Sequence changes in a minibinder against a four helix bundle protein from Bacillota

Target, possibly one domain of the full protein: MTDQLARAGTSVGANIHEAQYAQSKKDFIAKLEIALKESNETSCWLKLMYETKRIDLASYKYAEKLCGNIRRLLIASCKTAKENPQ

Starting binder, 93 residues: MRRRRRRRLYRRLRRYLRRAARRLRRRGGSYQDEARAIMLERAIDVVDEAEAFDEAGDPEGARAFAFFLLAIVDGAGPSREAREIVRELLAEP

Folding the sequences together gives this model.
């Protein structure tokens, strides 16, 4: 579990980091959308782990809550960037 | 001792994130500043959940998301203190 979560977190973080150096609004949004896609893939993986009994309900609930917060962060940031004319 | 120190680290990180978001909100205007402020504000919820995960007995799970927090911290501007906080969370047994 930890190794796959570390890989997912690293990939999401790298795309958010790269967005800070984006040269255009389009590039900025694209990097955040890649991170969003990866957070969705992590959610699918967590559900699989729970359904196959690799993690218990408590661990799944906490990890899914964390992943959900990350996803909501990315959605809100993308929306704000798309809507800002500047 | 270790749990108390980790709680202090999470508290310090939240404080940093709140201050950074307020600075960006005061400056305002650009899509980067607005998106970055949103990231920092939402990142506090991420810190809360990571701490809950840590306290539930899986600090390695909390460490997995520490790399994500590093990206957010760097987006708010360079801060030796914030980077040290996250590094200490990563280093915990």
């Amino acid at each position: 579990m930890t190794d796959q979560l570390a890989r997912a977190g690293t990939s999401v973080g790298a795309n958010i980091h790269e967005a800070q150096y984006a040269q255009s609004k389009k590039d900025f949004i694209a990097k955040l959308e890649i991170a969003l896609k990866e957070s969705n893939e992590t959610s699918c993986w967590l559900k699989l782990m729970y359904e196959t009994k690799r993690i218990d309900l408590a661990s799944y609930k906490y990890a899914e809550k964390l992943c959900g917060n990350i996803r909501r962060l990315l959605i809100a940031s993308c929306k704000t960037a798309k809507e800002n004319p500047q | 001792m270790r749990r108390r120190r980790r709680r202090r680290l999470y508290r310090r990180l939240r404080r940093y994130l709140r201050r950074a978001a307020r600075r960006l909100r005061r400056r305002g205007g650009s899509y980067q500043d607005e998106a970055r402020a949103i990231m920092l504000e939402r990142a506090i919820d991420v810190v809360d959940e990571a701490e809950a995960f840590d306290e539930a007995g899986d600090p390695e799970g909390a460490r997995a998301f520490a790399f994500f927090l590093l990206a957010i911290v760097d987006g708010a501007g360079p801060s030796r203190e914030a980077r040290e906080i996250v590094r200490e969370l990563l280093a915990e047994p």

The site lay mostly along the target's helices, with a hydrophobic stretch (I16, F28, L32, L66, I70, L73) bordered by Y62, K65, N69, S77 and N84. The binder covered it with its second and third helices. All structures and outcomes here were computed, not measured, with each change judged by how a predicted interface scored. Every mutant was made from the best design so far, called the reference, and compared with it.

The first mutant carried A76->V in binder helix 3, where the alanine had no steady contact with the target. It ranked higher and became the reference. The valine only grazed target I16 and Q20, too little to explain the gain with confidence.

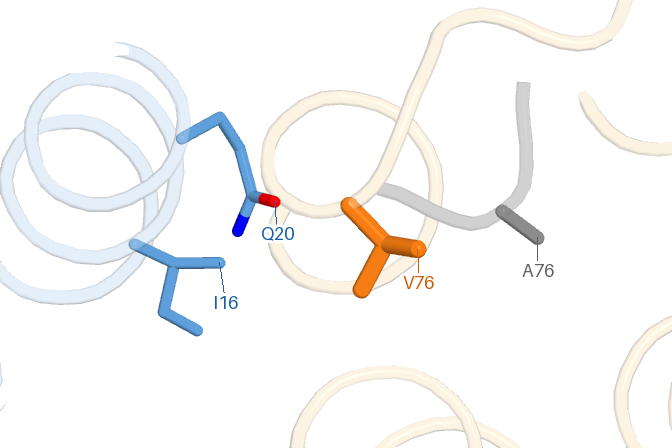
A76->V near target I16 and Q20, with the old binder laid onto the new pose, the old side chain gray, the new one orange and target residues blue. The close-ups each come from a single predicted structure, whose polar contacts are dashed; only those that persist from model to model count as bonds in the text.

The next mutant combined R42->M, E49->Q and F68->H. Binder R42 had rested on target L73, near the like charge of R72. Binder E49 had formed a salt bridge with target K65, and binder F68 had contacted target L66, N69 and I70. The modelled interface deteriorated sharply, and the binder could not be placed reliably. Putting a polar histidine against hydrophobic residues may have been costly, but the changes were not separated.

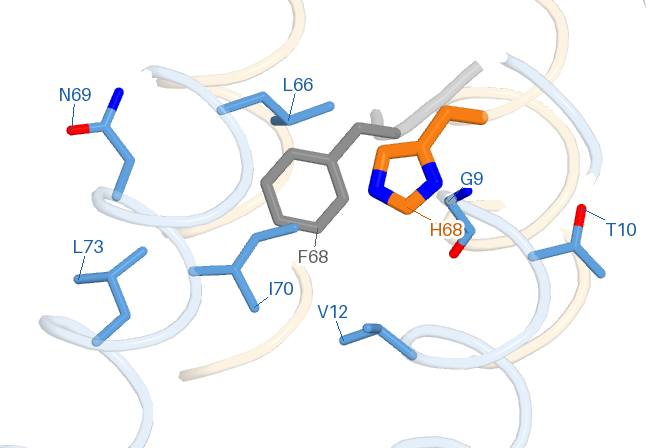
F68->H among target V12, L66, N69, I70 and L73.

V46->I, F53->Y and I72->L came together. On the target, the valine had touched N69, the phenylalanine Y62 and K65, and the isoleucine L73. This mutant was superior by the score, and all three changes were kept. The new side chains met target N69, Y62 and L73 respectively, while binder F68 traded target N69 for V12. These conservative changes probably refined the fit, though none could be credited alone.

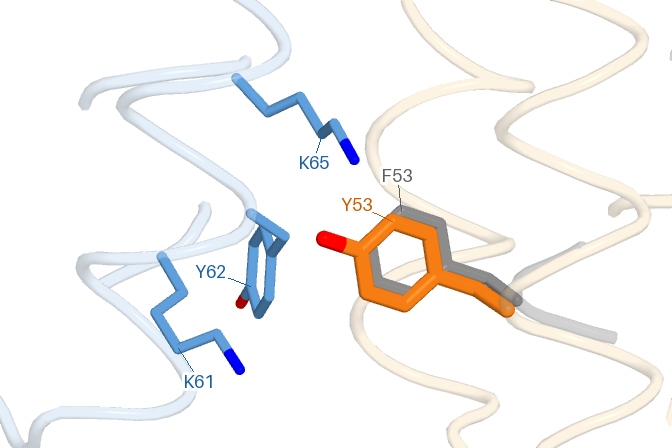
F53->Y beside target K61, Y62 and K65.

A35->I, M39->V and R42->Y all fell in helix 2. Binder A35 had sat against target F28 and S77, with a backbone hydrogen bond to the serine. Binder M39 had reached among target I16, L32, L73 and S77, and binder R42 had covered target L73. The mutant ranked far lower and gave no dependable binding pose. Branched side chains may have crowded position 35 and fallen short at 39.

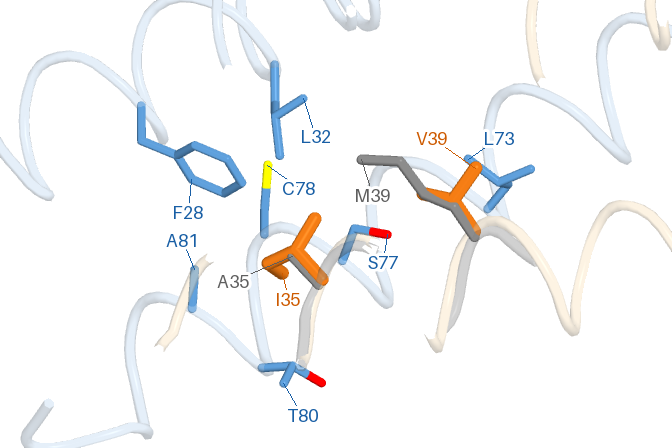
A35->I and M39->V laid onto the earlier pose, near target F28, L32, L73 and S77.

A35->H changed only the alanine facing target F28 and S77. By the score it was far inferior. Histidine kept both neighbours and hydrogen-bonded to S77, but binder Y31, Q32 and R36 lost their packing against target N84, F28 and Q20 respectively. The larger side chain probably displaced this end of the helix.

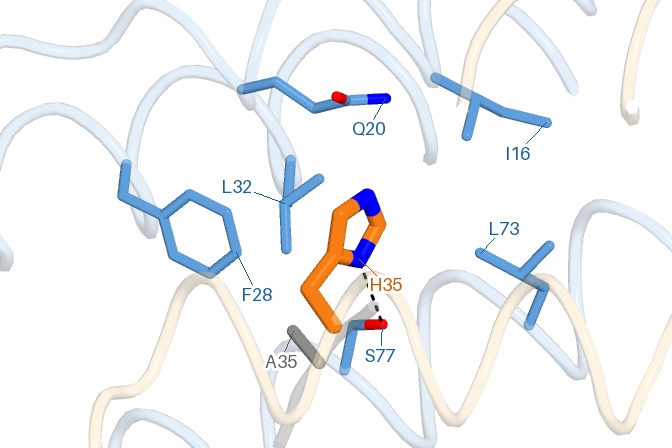
A35->H with target Q20, F28, L32 and S77.

E34->S, A64->W and L72->Y replaced residues lying against target T80, Y62 and L73 respectively. The mutant ranked far below the reference, with its placement uncertain. Bulky rings may not have fitted beneath helix 3, although losing the glutamate could also have mattered.

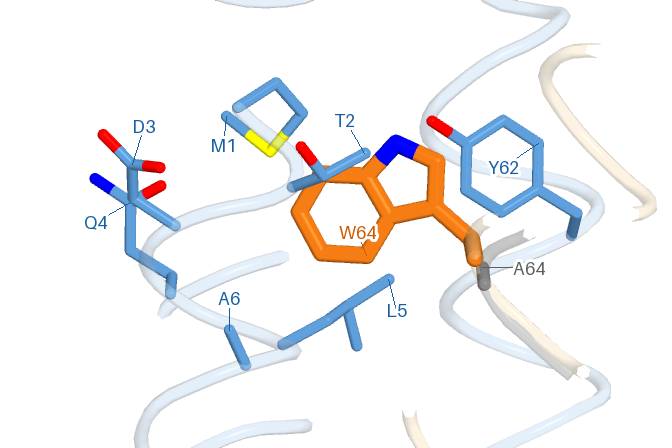
A64->W laid onto the earlier pose, near target T2, L5, A6 and Y62.

A43->L enlarged a helix 2 residue that had just brushed target L73. The modelled interface deteriorated. The leucine settled against L73, but binder L72 lost its contact there, and binder F68 exchanged target V12 for L5. The added bulk seemed to compete with existing packing.

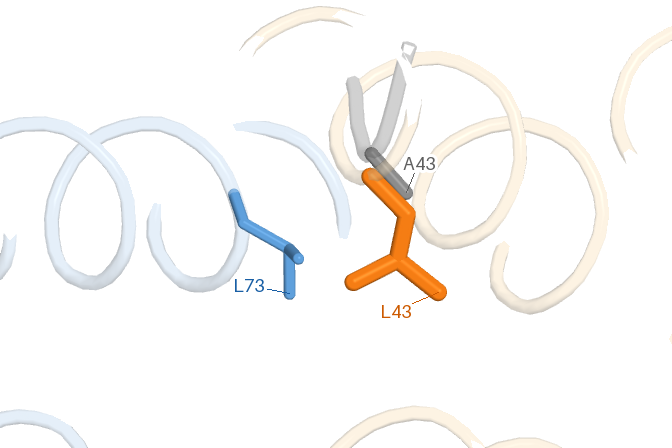
A43->L beside target L73.

Another mutant joined S30->N, Q32->E and A43->P. The loop serine had skimmed target N84 and Q86, the glutamine had leaned on target F28, and the alanine had lightly met target L73. It was much inferior by the score, and no trustworthy complex emerged. Proline lacks the backbone hydrogen that a helix needs for bonding and may have disrupted helix 2, but its effect was not isolated.

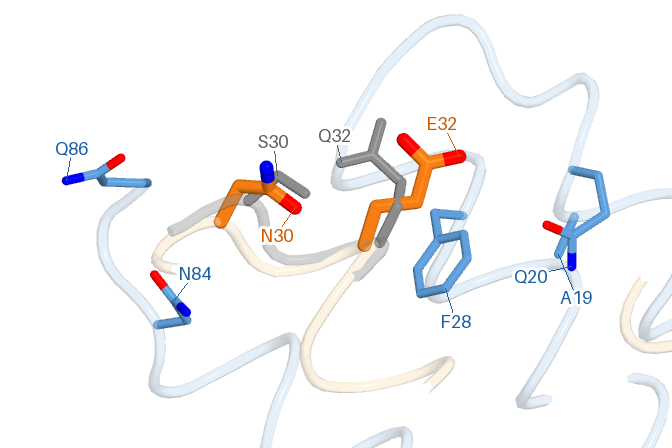
Q32->E and S30->N near target Q20, F28, N84 and Q86.

Q32->R and E60->R lay at opposite ends of the interface, where the old residues touched target F28 and Y62 respectively. The modelled interface improved, and both changes entered the reference. Each arginine kept the old contact and added a hydrogen bond, binder R32 to the backbone of target A22 and binder R60 to target S59. Arginine's length probably let it pack while reaching a polar partner, though the individual contributions were unresolved.

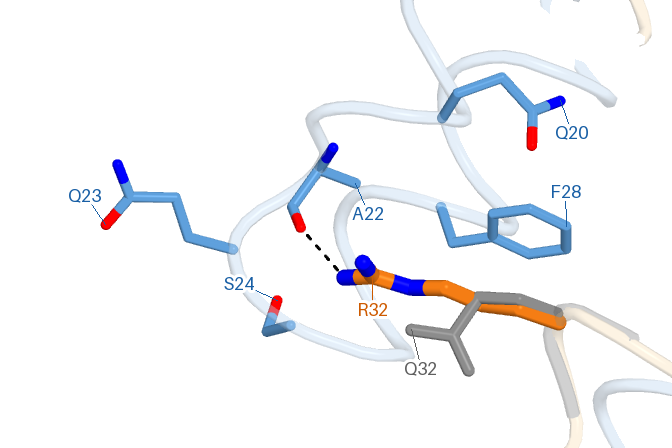
Q32->R near target Q20, A22 and F28.

M39->F altered the methionine nestled among target I16, L32, L73 and S77. This mutant ranked much lower and lacked a reliable pose. The pocket apparently suited a flexible, unbranched chain better than a rigid ring.

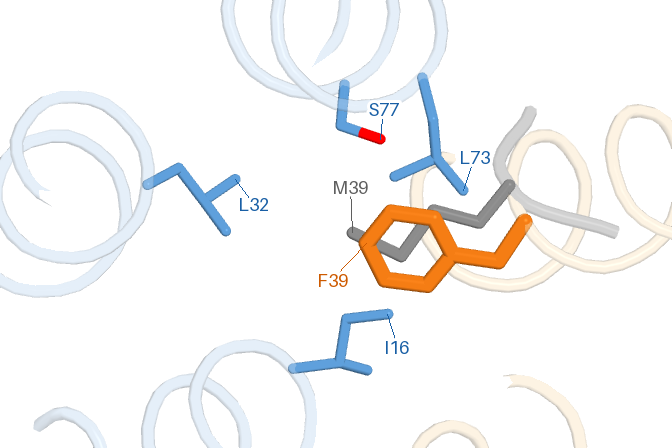
M39->F among target I16, L32, L73 and S77.

A35->K put lysine where alanine had contacted target F28 and S77. A large deterioration of the modelled interface followed, leaving the binder's position in doubt. Burying a charge may have hurt, but excess size was the simplest explanation shared with histidine and isoleucine.

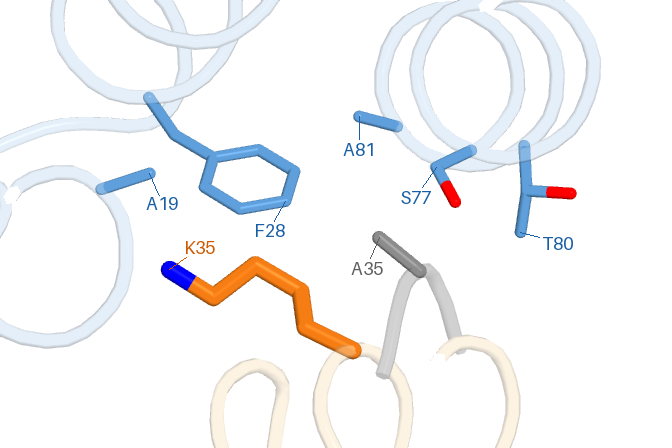
A35->K near target F28, S77, T80 and A81.

E49->N replaced the helix 2 glutamate that lay against target K65 and formed a salt bridge with it. The mutant ranked higher and became the reference. Asparagine stayed against K65 and hydrogen-bonded to target N69. That bond may have outweighed the salt bridge, since charge pairs exposed to water often contribute little.

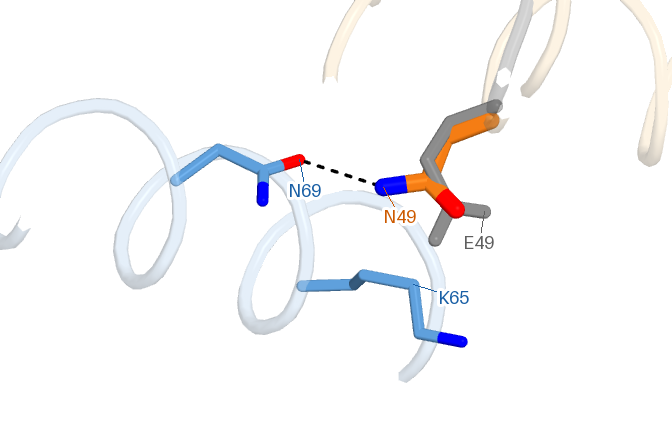
E49->N with target K65 and N69.

E34->K was paired with the reversal L72->I. The glutamate had touched target T80 and hydrogen-bonded to N84, while the leucine had rested on target L73. The pair proved inferior by the score. Lysine still bonded to N84 but left T80, and binder G29 and Y31 lost their contacts with that asparagine. Isoleucine scarcely reached target I70 and L73. Either disturbance could have accounted for the drop.

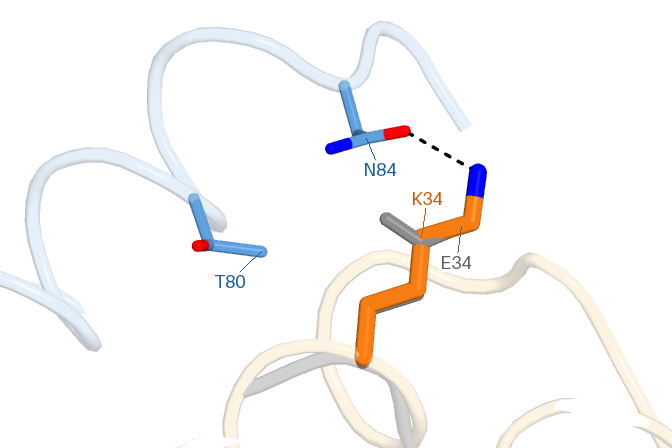
E34->K beside target T80 and N84.

M39->F was then made with binder N49 present, the methionine still contacting target I16, L32, L73 and S77. The mutant again ranked far lower, with no convincing placement. The change further along the helix had evidently not made room for the ring.

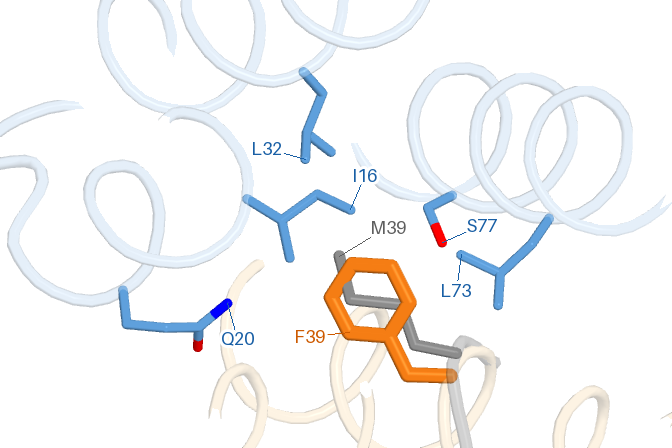
M39->F with target I16, Q20, L32, L73 and S77.

F68->G removed a helix 3 ring that had lain against target G9, V12, L66 and I70. The modelled interface deteriorated. Glycine made only marginal contact with L66, although binder I46 now reached that residue and binder D58 bonded to target Y62. These gains apparently could not offset the lost hydrophobic surface, and glycine may also have loosened the helix.

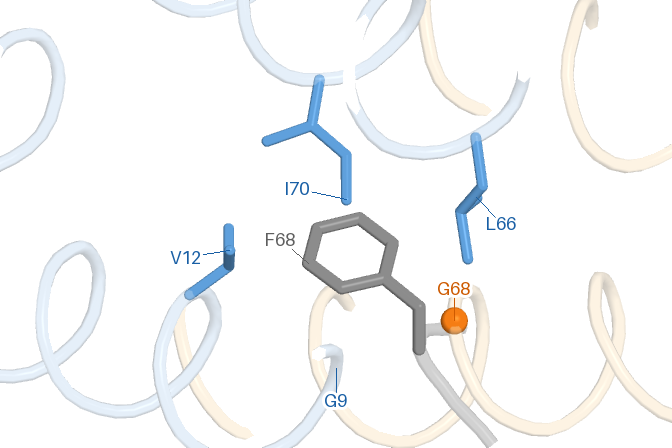
F68->G facing target G9, V12, L66 and I70.

R60->W replaced an arginine that by now formed a salt bridge with target D56, besides bonding to S59 and resting on Y62. The mutant was far inferior by the score. Tryptophan hardly touched Y62 and kept neither polar interaction, which probably explained the loss.

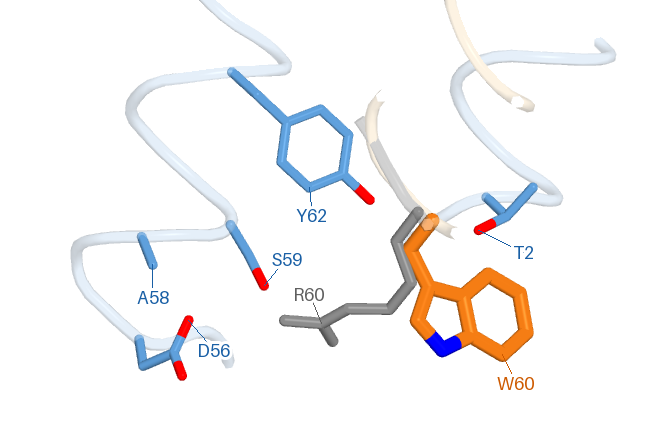
R60->W near target D56, S59 and Y62.

The best design carried Q32->R, V46->I, E49->N, F53->Y, E60->R, I72->L and A76->V. It ranked far higher than the start, and its interface was predicted with confidence.

Final binder: MRRRRRRRLYRRLRRYLRRAARRLRRRGGSYRDEARAIMLERAIDIVDNAEAYDEAGDPRGARAFAFFLLALVDGVGPSREAREIVRELLAEP

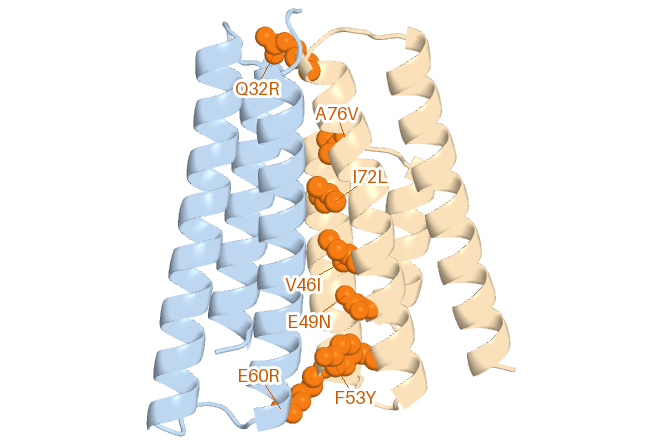
The final complex, with the target pale blue, the binder pale orange and side chains that differ from the start as orange spheres.

For this target, the predictions favored a closely fitted hydrophobic core. They preferred a small alanine at binder position 35 against target F28 and S77, a flexible methionine at 39 among target I16, L32 and L73, and phenylalanine at 68 over target V12, L66 and I70. Binder I46, Y53 and L72 were supported as a group, and V76 on its own. Binder Y31, I38 and F65 also lined the interface but were never varied.

Around that core, the predictions favored polar side chains that reached specific partners: asparagine at binder position 49 for target N69, arginine at 60 for target D56 and S59, and, less certainly, arginine at 32 for the target backbone near A22 and glutamate at 34 for target N84. They disfavored added bulk at binder positions 35 and 43, an aromatic ring at 39 or 60, and glycine at 68. A new contact was often of no benefit when neighbouring residues lost theirs.